# Mutations in a nanobody designed against an Exiguobacterium adaptor protein

The target is an adaptor protein from Exiguobacterium.

Target sequence: MRFEQFKQGHLRVFVSKQELSVHDVRPETLAVGKGQALLRNLLEEAESNYGFHAVGTLDFFVTFFPNDGMLVDVRREGALPEETFEEFDQVEIRMTVDIVHHVLYQLDQLEDVIQASHGLARHIDQTETGGTLYFFEDRYYLYFQEQMKQHVEQTVTTILSEYGVPSPKSPLVMSEYGKTILLEQAVPTMIASFTP

Starting nanobody, numbered sequentially rather than by an antibody scheme: QVQLVESGGGLVQAGGSLRLSCAASGYTSDIFMAGWFRQAPGKEREGVAAMIFSFGVELYADSVKGRFTISRDKGKNTVYLQMDSLKPEDTATYYCAAALYDSYGLKFSHWGQGTQVTVSS

Predicted starting complex, target first:
């Protein structure tokens, strides 16, 4: 794949026909099938090698050329164009994707939340990891939606694993059906309110 | 702004050749992609060839593959269309167009005035 970031938050990628064939990527499999893995790999490489922040609302405008490959236009902001480009033999796909890099942990008791919060504060700058505390089905849930560097996220999950377990539940379930105890400042608030 | 001026059109016999030129001026560093389009009387405008500058990708309509070649002289800010083995069906007004870095996909926002190509049998 060949990448170009021509300004912050605007990325263009060309994927050759050969690369598409190796991954069995076609217009019909891009959004819902094998194309998801290719797009994930594309965003990971863009973050690692080009400093593209692949978090939040991303607009994808994808143009397939049957004999040549795929042009991927990725932008952090803006509405997708409604115009079609039918002057060449191409297929166009438009997607808006919310890339949410989140951590959600279930903790059984308030004491576990207190201890986890102090553990996080000792290892991570609190301005970077405020978090949200939910109460749902007699359990506490600590949620982080912020994009974190991989080593920071690994540290966060290592610490949280001492006090709780990762939850497969959707963050939307927490926000819609759970009780929000502390919004976006959970860790700093827990530290300020409770001793270790 | 980007401005585009075509030249090199004319009358040619079937089997002959022409070379079209598209000279770009203004903020030419904003051009992501340049292409050639054509429109015959009573027909829809169609893409002929295009070049994605940064990736070096050349695109061709199936009807012109192997006969037409798009190329670029970066130093002169000029894009060419070499047209060989011309057929009467190639008769049209040919337009140069540019897509800028701020556009999505193949949105050609800047157009030349057109140059006539006529291929006689």
């Amino acid at each position: 794949m060949r990448f170009e970031q021509f300004k912050q938050g605007h990325l263009r990628v060309f994927v050759s026909k050969q690369e598409l064939s190796v991954h069995d990527v076609r217009p019909e499999t891009l959004a819902v099938g094998k194309g998801q893995a290719l797009l994930r790999n594309l965003l990971e490489e863009a973050e690692s090698n080009y400093g593209f922040h692949a978090v939040g609302t991303l607009d994808f405008f994808v143009t397939f050329f049957p004999n040549d490959g795929m042009l991927v236009d990725v932008r952090r902001e803006g509405a997708l164009p409604e115009e079609t480009f039918e002057e060449f033999d191409q297929v166009e796909i438009r997607m808006t994707v919310d890339i949410v890099h989140h951590v959600l942990y279930q903790l059984d008791q308030l004491e576990d939340v207190i201890q986890a919060s102090h553990g996080l504060a000792r290892h991570i700058d609190q301005t970077e990891t405020g978090g949200t505390l939910y109460f749902f089905e007699d359990r506490y849930y600590l949620y982080f939606q912020e994009q974190m560097k991989q080593h920071v996220e690994q540290t966060v999950t290592t610490i949280l694993s001492e006090y709780g377990v990762p939850s497969p539940k959707s963050p939307l379930v927490m926000s819609e059906y759970g009780k929000t105890i502390l919004l976006e400042q959970a860790v700093p608030t827990m530290i300020a309110s409770f001793t270790p | 702004q980007v401005q585009l001026v075509e030249s090199g059109g004319g009358l040619v016999q079937a089997g002959g050749s022409l070379r079209l030129s598209c000279a770009a001026s203004g903020y030419t560093s904003d051009i992501f992609m340049a292409g050639w389009f054509r429109q015959a009387p009573g027909k829809e405008r169609e893409g002929v060839a295009a070049m994605i500058f940064s990736f070096g990708v050349e695109l061709y309509a199936d009807s012109v593959k192997g006969r037409f070649t798009i190329s670029r002289d970066k130093g002169k800010n000029t894009v060419y269309l070499q047209m060989d083995s011309l057929k009467p069906e190639d008769t049209a007004t040919y337009y140069c167009a540019a897509a800028l870095y701020d556009s999505y996909g193949l949105k050609f926002s800047h157009w030349g005035q057109g140059t006539q190509v006529t291929v006689s049998s």

All structures and effects on binding described here are computed predictions, not measurements.

(1) The first variant changes Y to W at position 104, in CDR3 of the starting design, which is the initial reference. The tyrosine lies against target F61, D73, R75 and P81. The mutation is predicted to benefit binding, and the variant becomes the reference. W104 keeps these contacts, extends to target loop residues G78, A79 and L80, and hydrogen-bonds to the A79 backbone. The larger indole probably helps by spanning the strand surface and the neighboring loop.

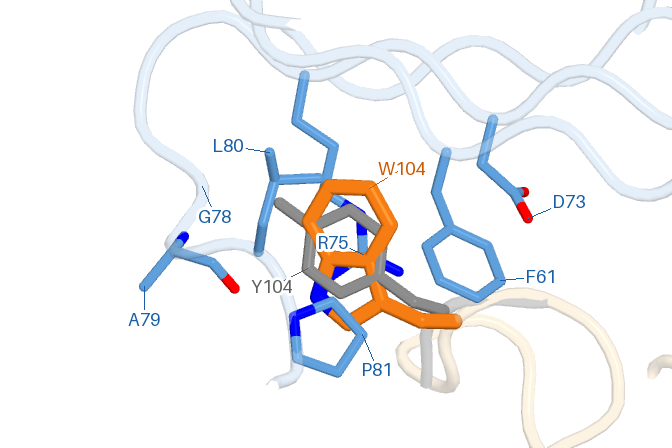
Y to W at position 104 beside target F61, D73, R75 and G78 to P81, with the old side chain gray, the new one orange and target residues blue. Only one of the repeated predictions is pictured each time, with dashes for its possible hydrogen bonds; the text goes by what most predictions agree on, which may be fewer bonds.

(2) K to T at position 107 replaces a CDR3 lysine that forms a salt bridge with target E83 and touches F85. In the modelled complex, the variant binds about as favorably as the reference, which is retained. T107 makes no lasting contact with the target, suggesting that the lysine's interactions add little net benefit, as is common for salt bridges exposed to water.

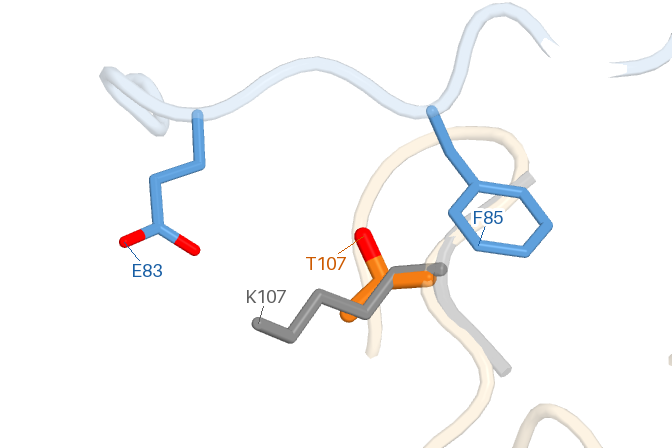
K to T at position 107, with target E83 and F85.

(3) L to A at position 59 shortens a CDR2 side chain that rests on target F65 and D68. In this model, the mutation appears to leave the nanobody far worse at binding, and it is not kept. A59 loses both partners and only grazes target F88. A methyl group is probably too small to cover the nonpolar surface of F65.

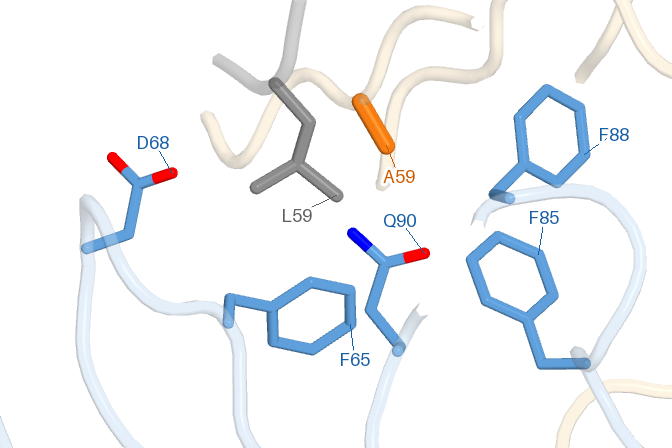
L to A at position 59, with target F65, D68, F85, F88 and Q90.

(4) L to W at position 59 enlarges the same side chain next to target F65 and D68. The predicted result is that binding deteriorates sharply, so L59 stays. W59 touches target F65, F85, E87 and F88, but binder F55 loses contact with target F3, R12 and V13. The bulky ring seems to make its contacts at the expense of the rest of CDR2. Together with the alanine result, this points to a site suited to a medium-sized side chain.

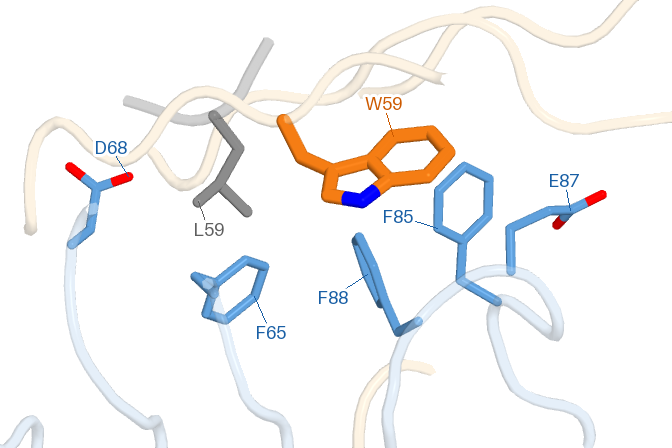
L to W at position 59, with target F65, D68, F85, E87 and F88.

(5) This variant combines F to E at position 32, S to A at 54, S to Y at 103 and W to E at 104. In the reference, F32 of CDR1 contacts target R12 and L71, and S54 of CDR2 hydrogen-bonds to target E4. S103 makes backbone hydrogen bonds to target R12 and R75, while W104 spans strand and loop. The variant loses heavily on predicted affinity and is set aside. The binder shifts, E104 scarcely reaches the target, and binder Y101 loses its hold on target E4. E32 sits near that same glutamate. Charge repulsion and lost aromatic packing are plausible causes, though their effects cannot be separated.

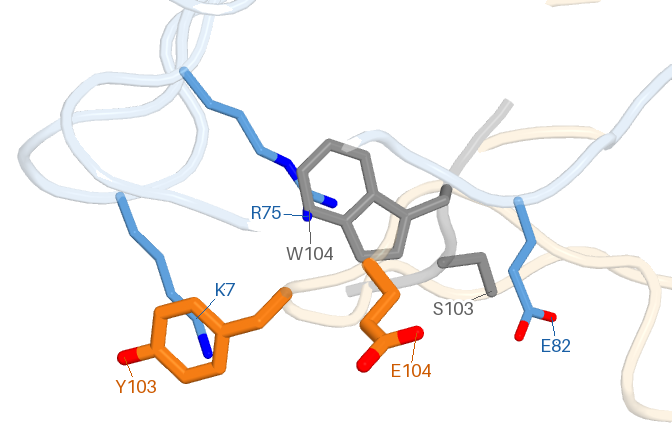
W to E at position 104 and S to Y at 103 near target K7, R75 and E82, with the old binder laid onto the new pose.

(6) The mutations here are F to W at position 32, S to G at 54, V to P at 57 and L to S at 106. Binder F32 contacts target R12 and L71, S54 bonds to target E4, V57 touches target F14, and L106 meets target T63, F65 and Q90. The set is expected to be strongly detrimental to binding and is not adopted. In a shifted pose, W32 and P57 keep the old partners, but G54 has no stable contact and S106 only brushes the surface. Losing a hydrogen bond and the leucine's packing may both contribute, as may reduced contact by binder F55.

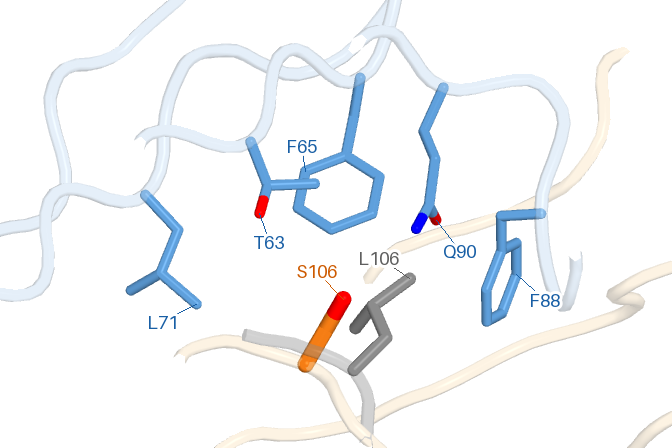
L to S at position 106, with target T63, F65, L71, F88 and Q90.

(7) F to V at position 55 alters a CDR2 residue that lies against target R2, F3, E4, R12, V13, F14 and L71 and makes a backbone hydrogen bond to R2. In the predicted complex, the variant binds far less favorably than the reference, which stands. V55 retains only target F14. The pose moves, and framework residues F37 and R45 of the binder lose their contacts with target E87. The phenyl ring therefore seems to help orient the whole nanobody.

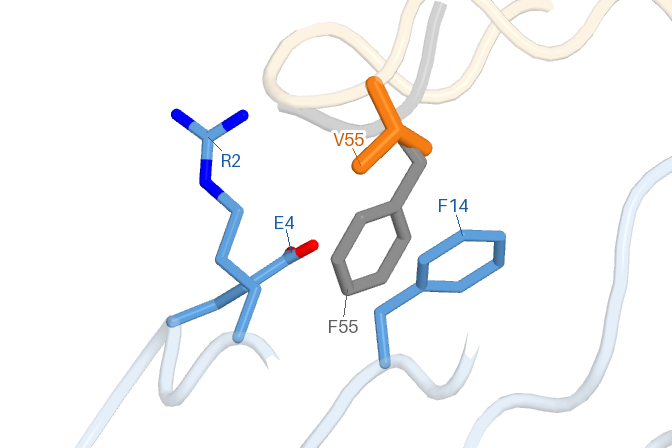
F to V at position 55 near target R2, E4 and F14, with the old binder laid onto the new pose.

(8) This variant changes A to Y at position 50, L to Y at 100, D to Y at 102 and G to W at 105. Binder A50 touches target F88, and L100 grazes target R12. D102 pairs with target K7, and D102 and G105 make backbone hydrogen bonds to target R75 and D73, respectively. The modelled nanobody appears much worse at binding, and the mutations are dropped. It cannot be placed on the target with confidence, so no new contacts explain the result. Crowding by the added aromatic rings is one possibility.

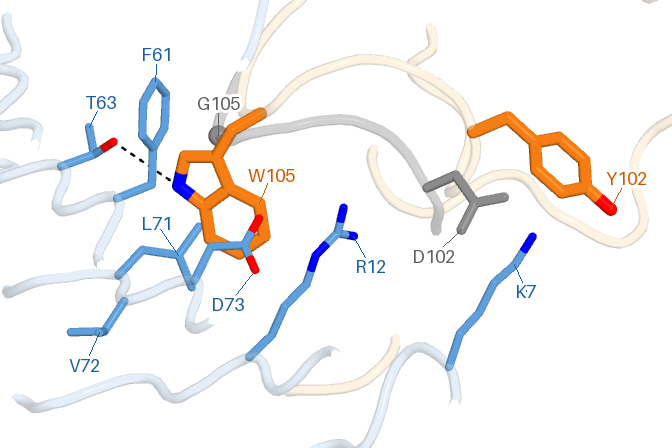
G to W at position 105 and D to Y at 102, with target K7, R12, F61, T63, L71 and D73.

(9) W to M at position 104 exchanges the indole that covers target F61, D73, R75 and G78 to P81 for a flexible chain. The prediction is that binding deteriorates, and W104 remains. M104 holds the strand contacts but loses the loop, including the hydrogen bond to A79. Binder S103 also loses its backbone bond to target R75. Hydrophobic character alone apparently cannot replace a broad ring with a hydrogen-bond donor.

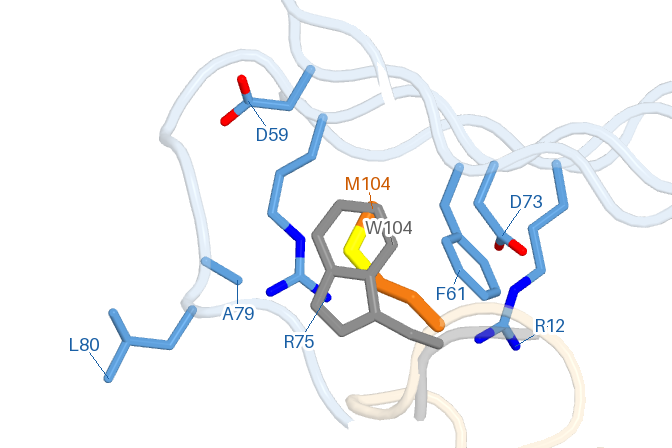
W to M at position 104, with target residues including F61, D73, R75, A79 and L80.

(10) F to I at position 55 puts a branched aliphatic chain in place of the ring lying across target R2 to E4, R12 to F14 and L71. Against the reference, the variant loses on computed affinity and is not kept. Like valine, I55 reaches only target F14. New contacts elsewhere, such as binder I52 with target F65, accompany the loss of framework interactions with target E87. The site probably needs the flat reach of an aromatic ring.

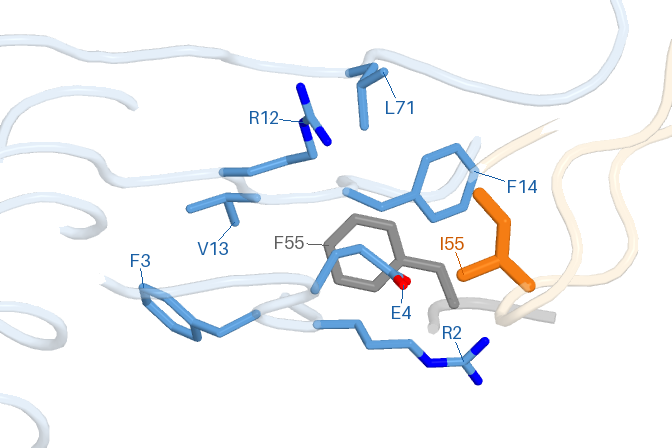
F to I at position 55, with target R2 to E4, R12 to F14 and L71.

(11) F to Q at position 32 substitutes a polar amide for the CDR1 ring that contacts target R12 and L71. The mutation is predicted to be highly detrimental to binding, so F32 is retained. No reliable pose emerges from which to read new contacts. The phenylalanine may cover the target leucine and the long arginine side chain in a way that glutamine cannot.

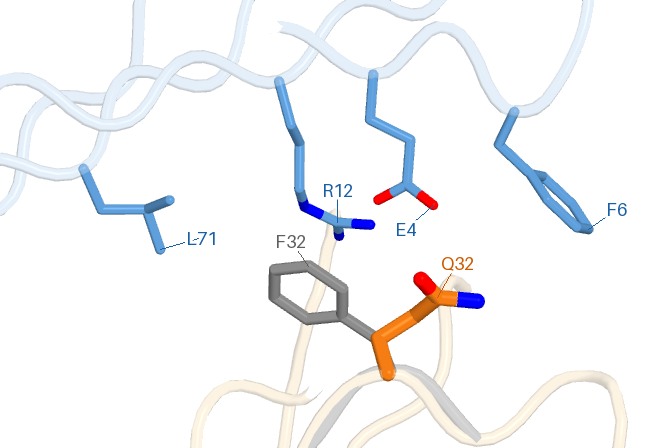
F to Q at position 32 near target E4, F6, R12 and L71, with the variant laid onto the reference pose.

(12) This variant carries S to K at position 54, L to D at 59, L to I at 100 and Y to R at 101. Binder S54 bonds to target E4, L59 rests on target F65 and D68, and L100 brushes target R12. Y101 hydrogen-bonds to target E4, touches E4 and F6, and makes a backbone bond to R12. As modelled, the variant binds far less favorably, and the reference is unchanged. Its placement is uncertain, and no single mutation can be blamed. An aspartate at 59 would plausibly be ill-suited to the target's nonpolar F65 and acidic D68.

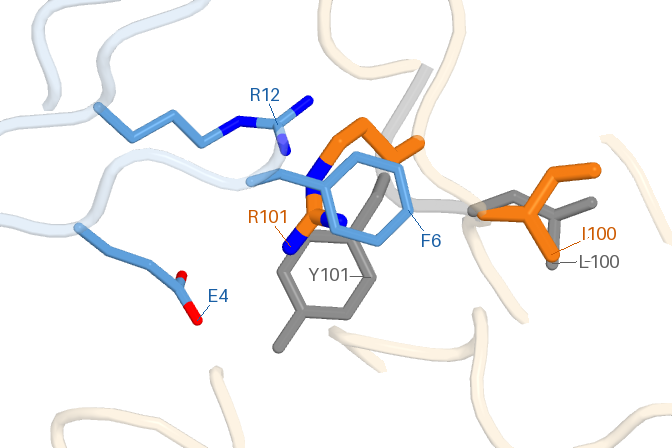
Y to R at position 101 and L to I at 100 near target E4, F6 and R12, with the variant laid onto the reference pose.

(13) L to A at position 59 is combined with Y to H at 101, G to Y at 105 and L to F at 106. Binder L59 and L106 share target F65, Y101 engages target E4, F6 and R12, and G105 makes a backbone bond to target D73. In this model, the combination leaves the nanobody far worse at binding, and it is rejected. Y105 and F106 find new packing partners, but H101 no longer reaches target E4, the bond to D73 disappears, and binder F37 leaves target E87 and F88. A59, already unfavorable alone, may account for part of the decline.

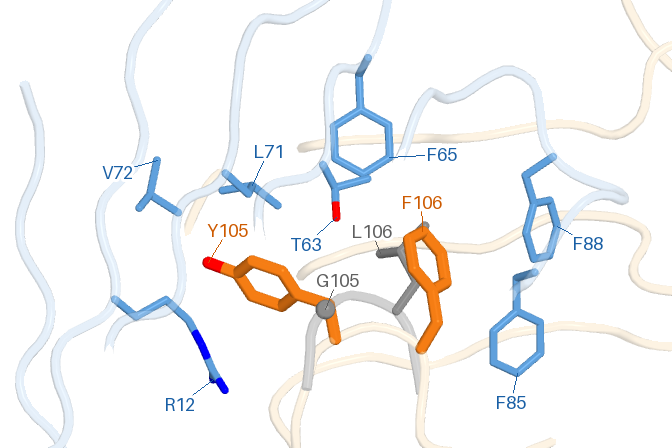
L to F at position 106 and G to Y at 105, with target R12, T63, F65, L71, F85 and F88.

(14) W to P at position 104 replaces the residue bridging target F61, D73, R75 and the adjoining loop. The computed outcome is weaker binding, and the reference keeps W104. P104 makes only glancing contact with target P81, while binder S103 and G105 lose their backbone bonds to target R75 and D73. Besides removing the indole, proline probably constrains the backbone in a shape that disfavors these bonds.

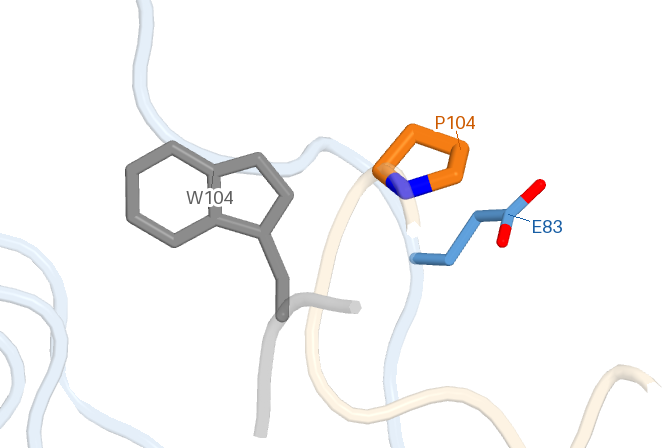
W to P at position 104 with target E83, the old binder laid onto the new pose.

(15) The mutations are A to L at position 50, L to F at 100, S to A at 103 and G to P at 105. Binder A50 touches target F88 and L100 grazes target R12, while S103 and G105 supply backbone bonds to target R12, R75 and D73. The variant loses by a wide margin on predicted affinity and is discarded. L50 and F100 keep the old partners, but A103 loses the bond to target R75, and P105 trades the D73 bond for contact with target P81 and T84. Binder L106 also leaves target F65. Proline, which lacks a backbone NH, may disturb this stretch of CDR3, although its effect is not isolated.

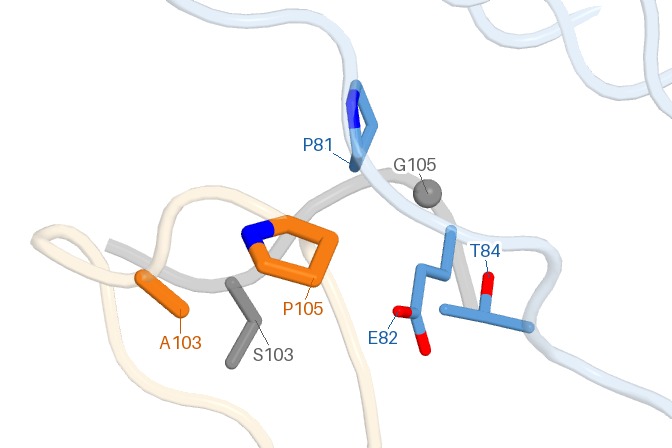
G to P at position 105 and S to A at 103 near target P81, E82 and T84, with the old binder laid onto the new pose.

(16) F to P at position 55 replaces the ring that covers target R2 to E4, R12 to F14 and L71. The mutation is expected to be very detrimental to binding, and F55 stays. P55 touches only target F3 and lacks the backbone bond to R2, while the framework loses interactions with target E87 and F88. As with valine and isoleucine, removing the ring appears to loosen distant parts of the interface.

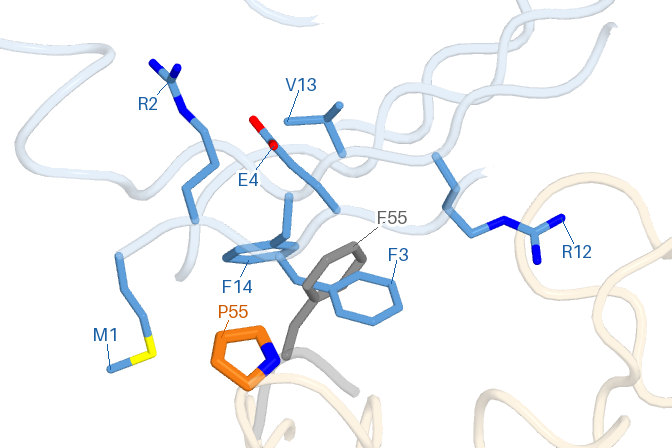
F to P at position 55, with target M1 to E4 and R12 to F14.

(17) This variant changes M to A at position 33, A to S at 99, Y to R at 101 and D to E at 102. Binder M33 and A99 have no persistent target contact, Y101 engages target E4, F6 and R12, and D102 interacts with target K7 and R75. In the modelled complex, the variant binds far more favorably and becomes the reference. R101 forms a salt bridge with target E4 while keeping F6 and R12. E102 retains the backbone bond to target R75 but not the K7 salt bridge, and A33 and S99 make no stable contact. Elsewhere, binder G105 gains a backbone bond to target R12, and F108 meets target E87 and F88. Binder D62 no longer lies near the like-charged target D89, although R45 loses its salt bridge with target E87. The new charge pair is a plausible contributor, but no mutation is isolated, and R101 also occurs in the unfavorable variant 12.

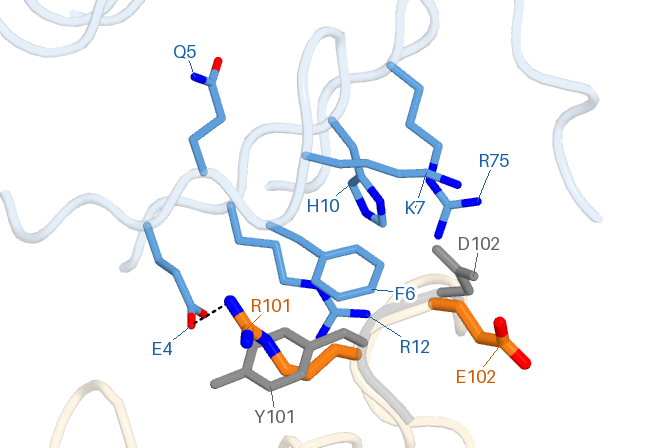
Y to R at position 101 and D to E at 102, with target residues including E4, F6, K7, R12 and R75.

Variant 17 is the best design overall, with a confidently modelled interface and far better predicted binding than the start. It carries W104 from variant 1 together with A33, S99, R101 and E102.

Final sequence: QVQLVESGGGLVQAGGSLRLSCAASGYTSDIFAAGWFRQAPGKEREGVAAMIFSFGVELYADSVKGRFTISRDKGKNTVYLQMDSLKPEDTATYYCAASLRESWGLKFSHWGQGTQVTVSS

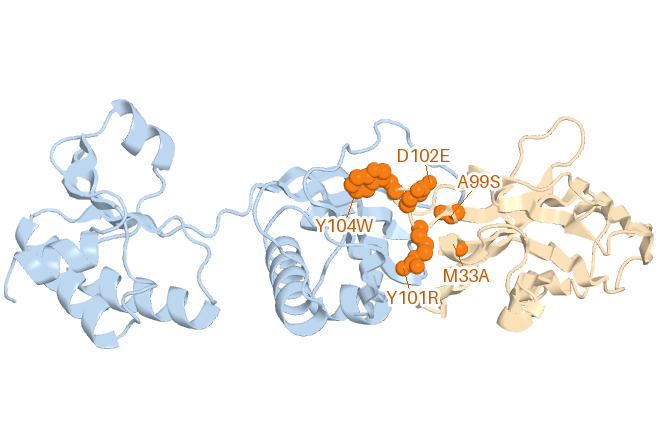
The final complex, with the target pale blue, the binder pale orange and side chains that differ from the start as orange spheres.

The predictions favor a binder with aromatic anchors on the target's strands. Phenylalanine at 55 covers target R2 to E4 and R12 to F14, phenylalanine at 32 meets target R12 and L71, and tryptophan at 104 reaches from target F61, D73 and R75 to the G78 to P81 loop. Position 59 is best served by a medium-sized hydrophobic residue, leucine, against target F65.

Evidence from combined mutations is less direct. It supports arginine at 101 opposite target E4, in the company of A33, S99 and E102. It also supports keeping binder S54, L106 and the CDR3 backbone hydrogen bonds to target R12, D73 and R75, with glycine at 105. The salt bridge from binder K107 appears dispensable.

The predictions disfavor replacing the aromatic anchors with aliphatic or polar residues, making position 59 much smaller or larger, and placing proline at 55 or 104. More tentatively, they argue against bulky residues or proline at 105, and against acidic side chains beside target E4 or D68.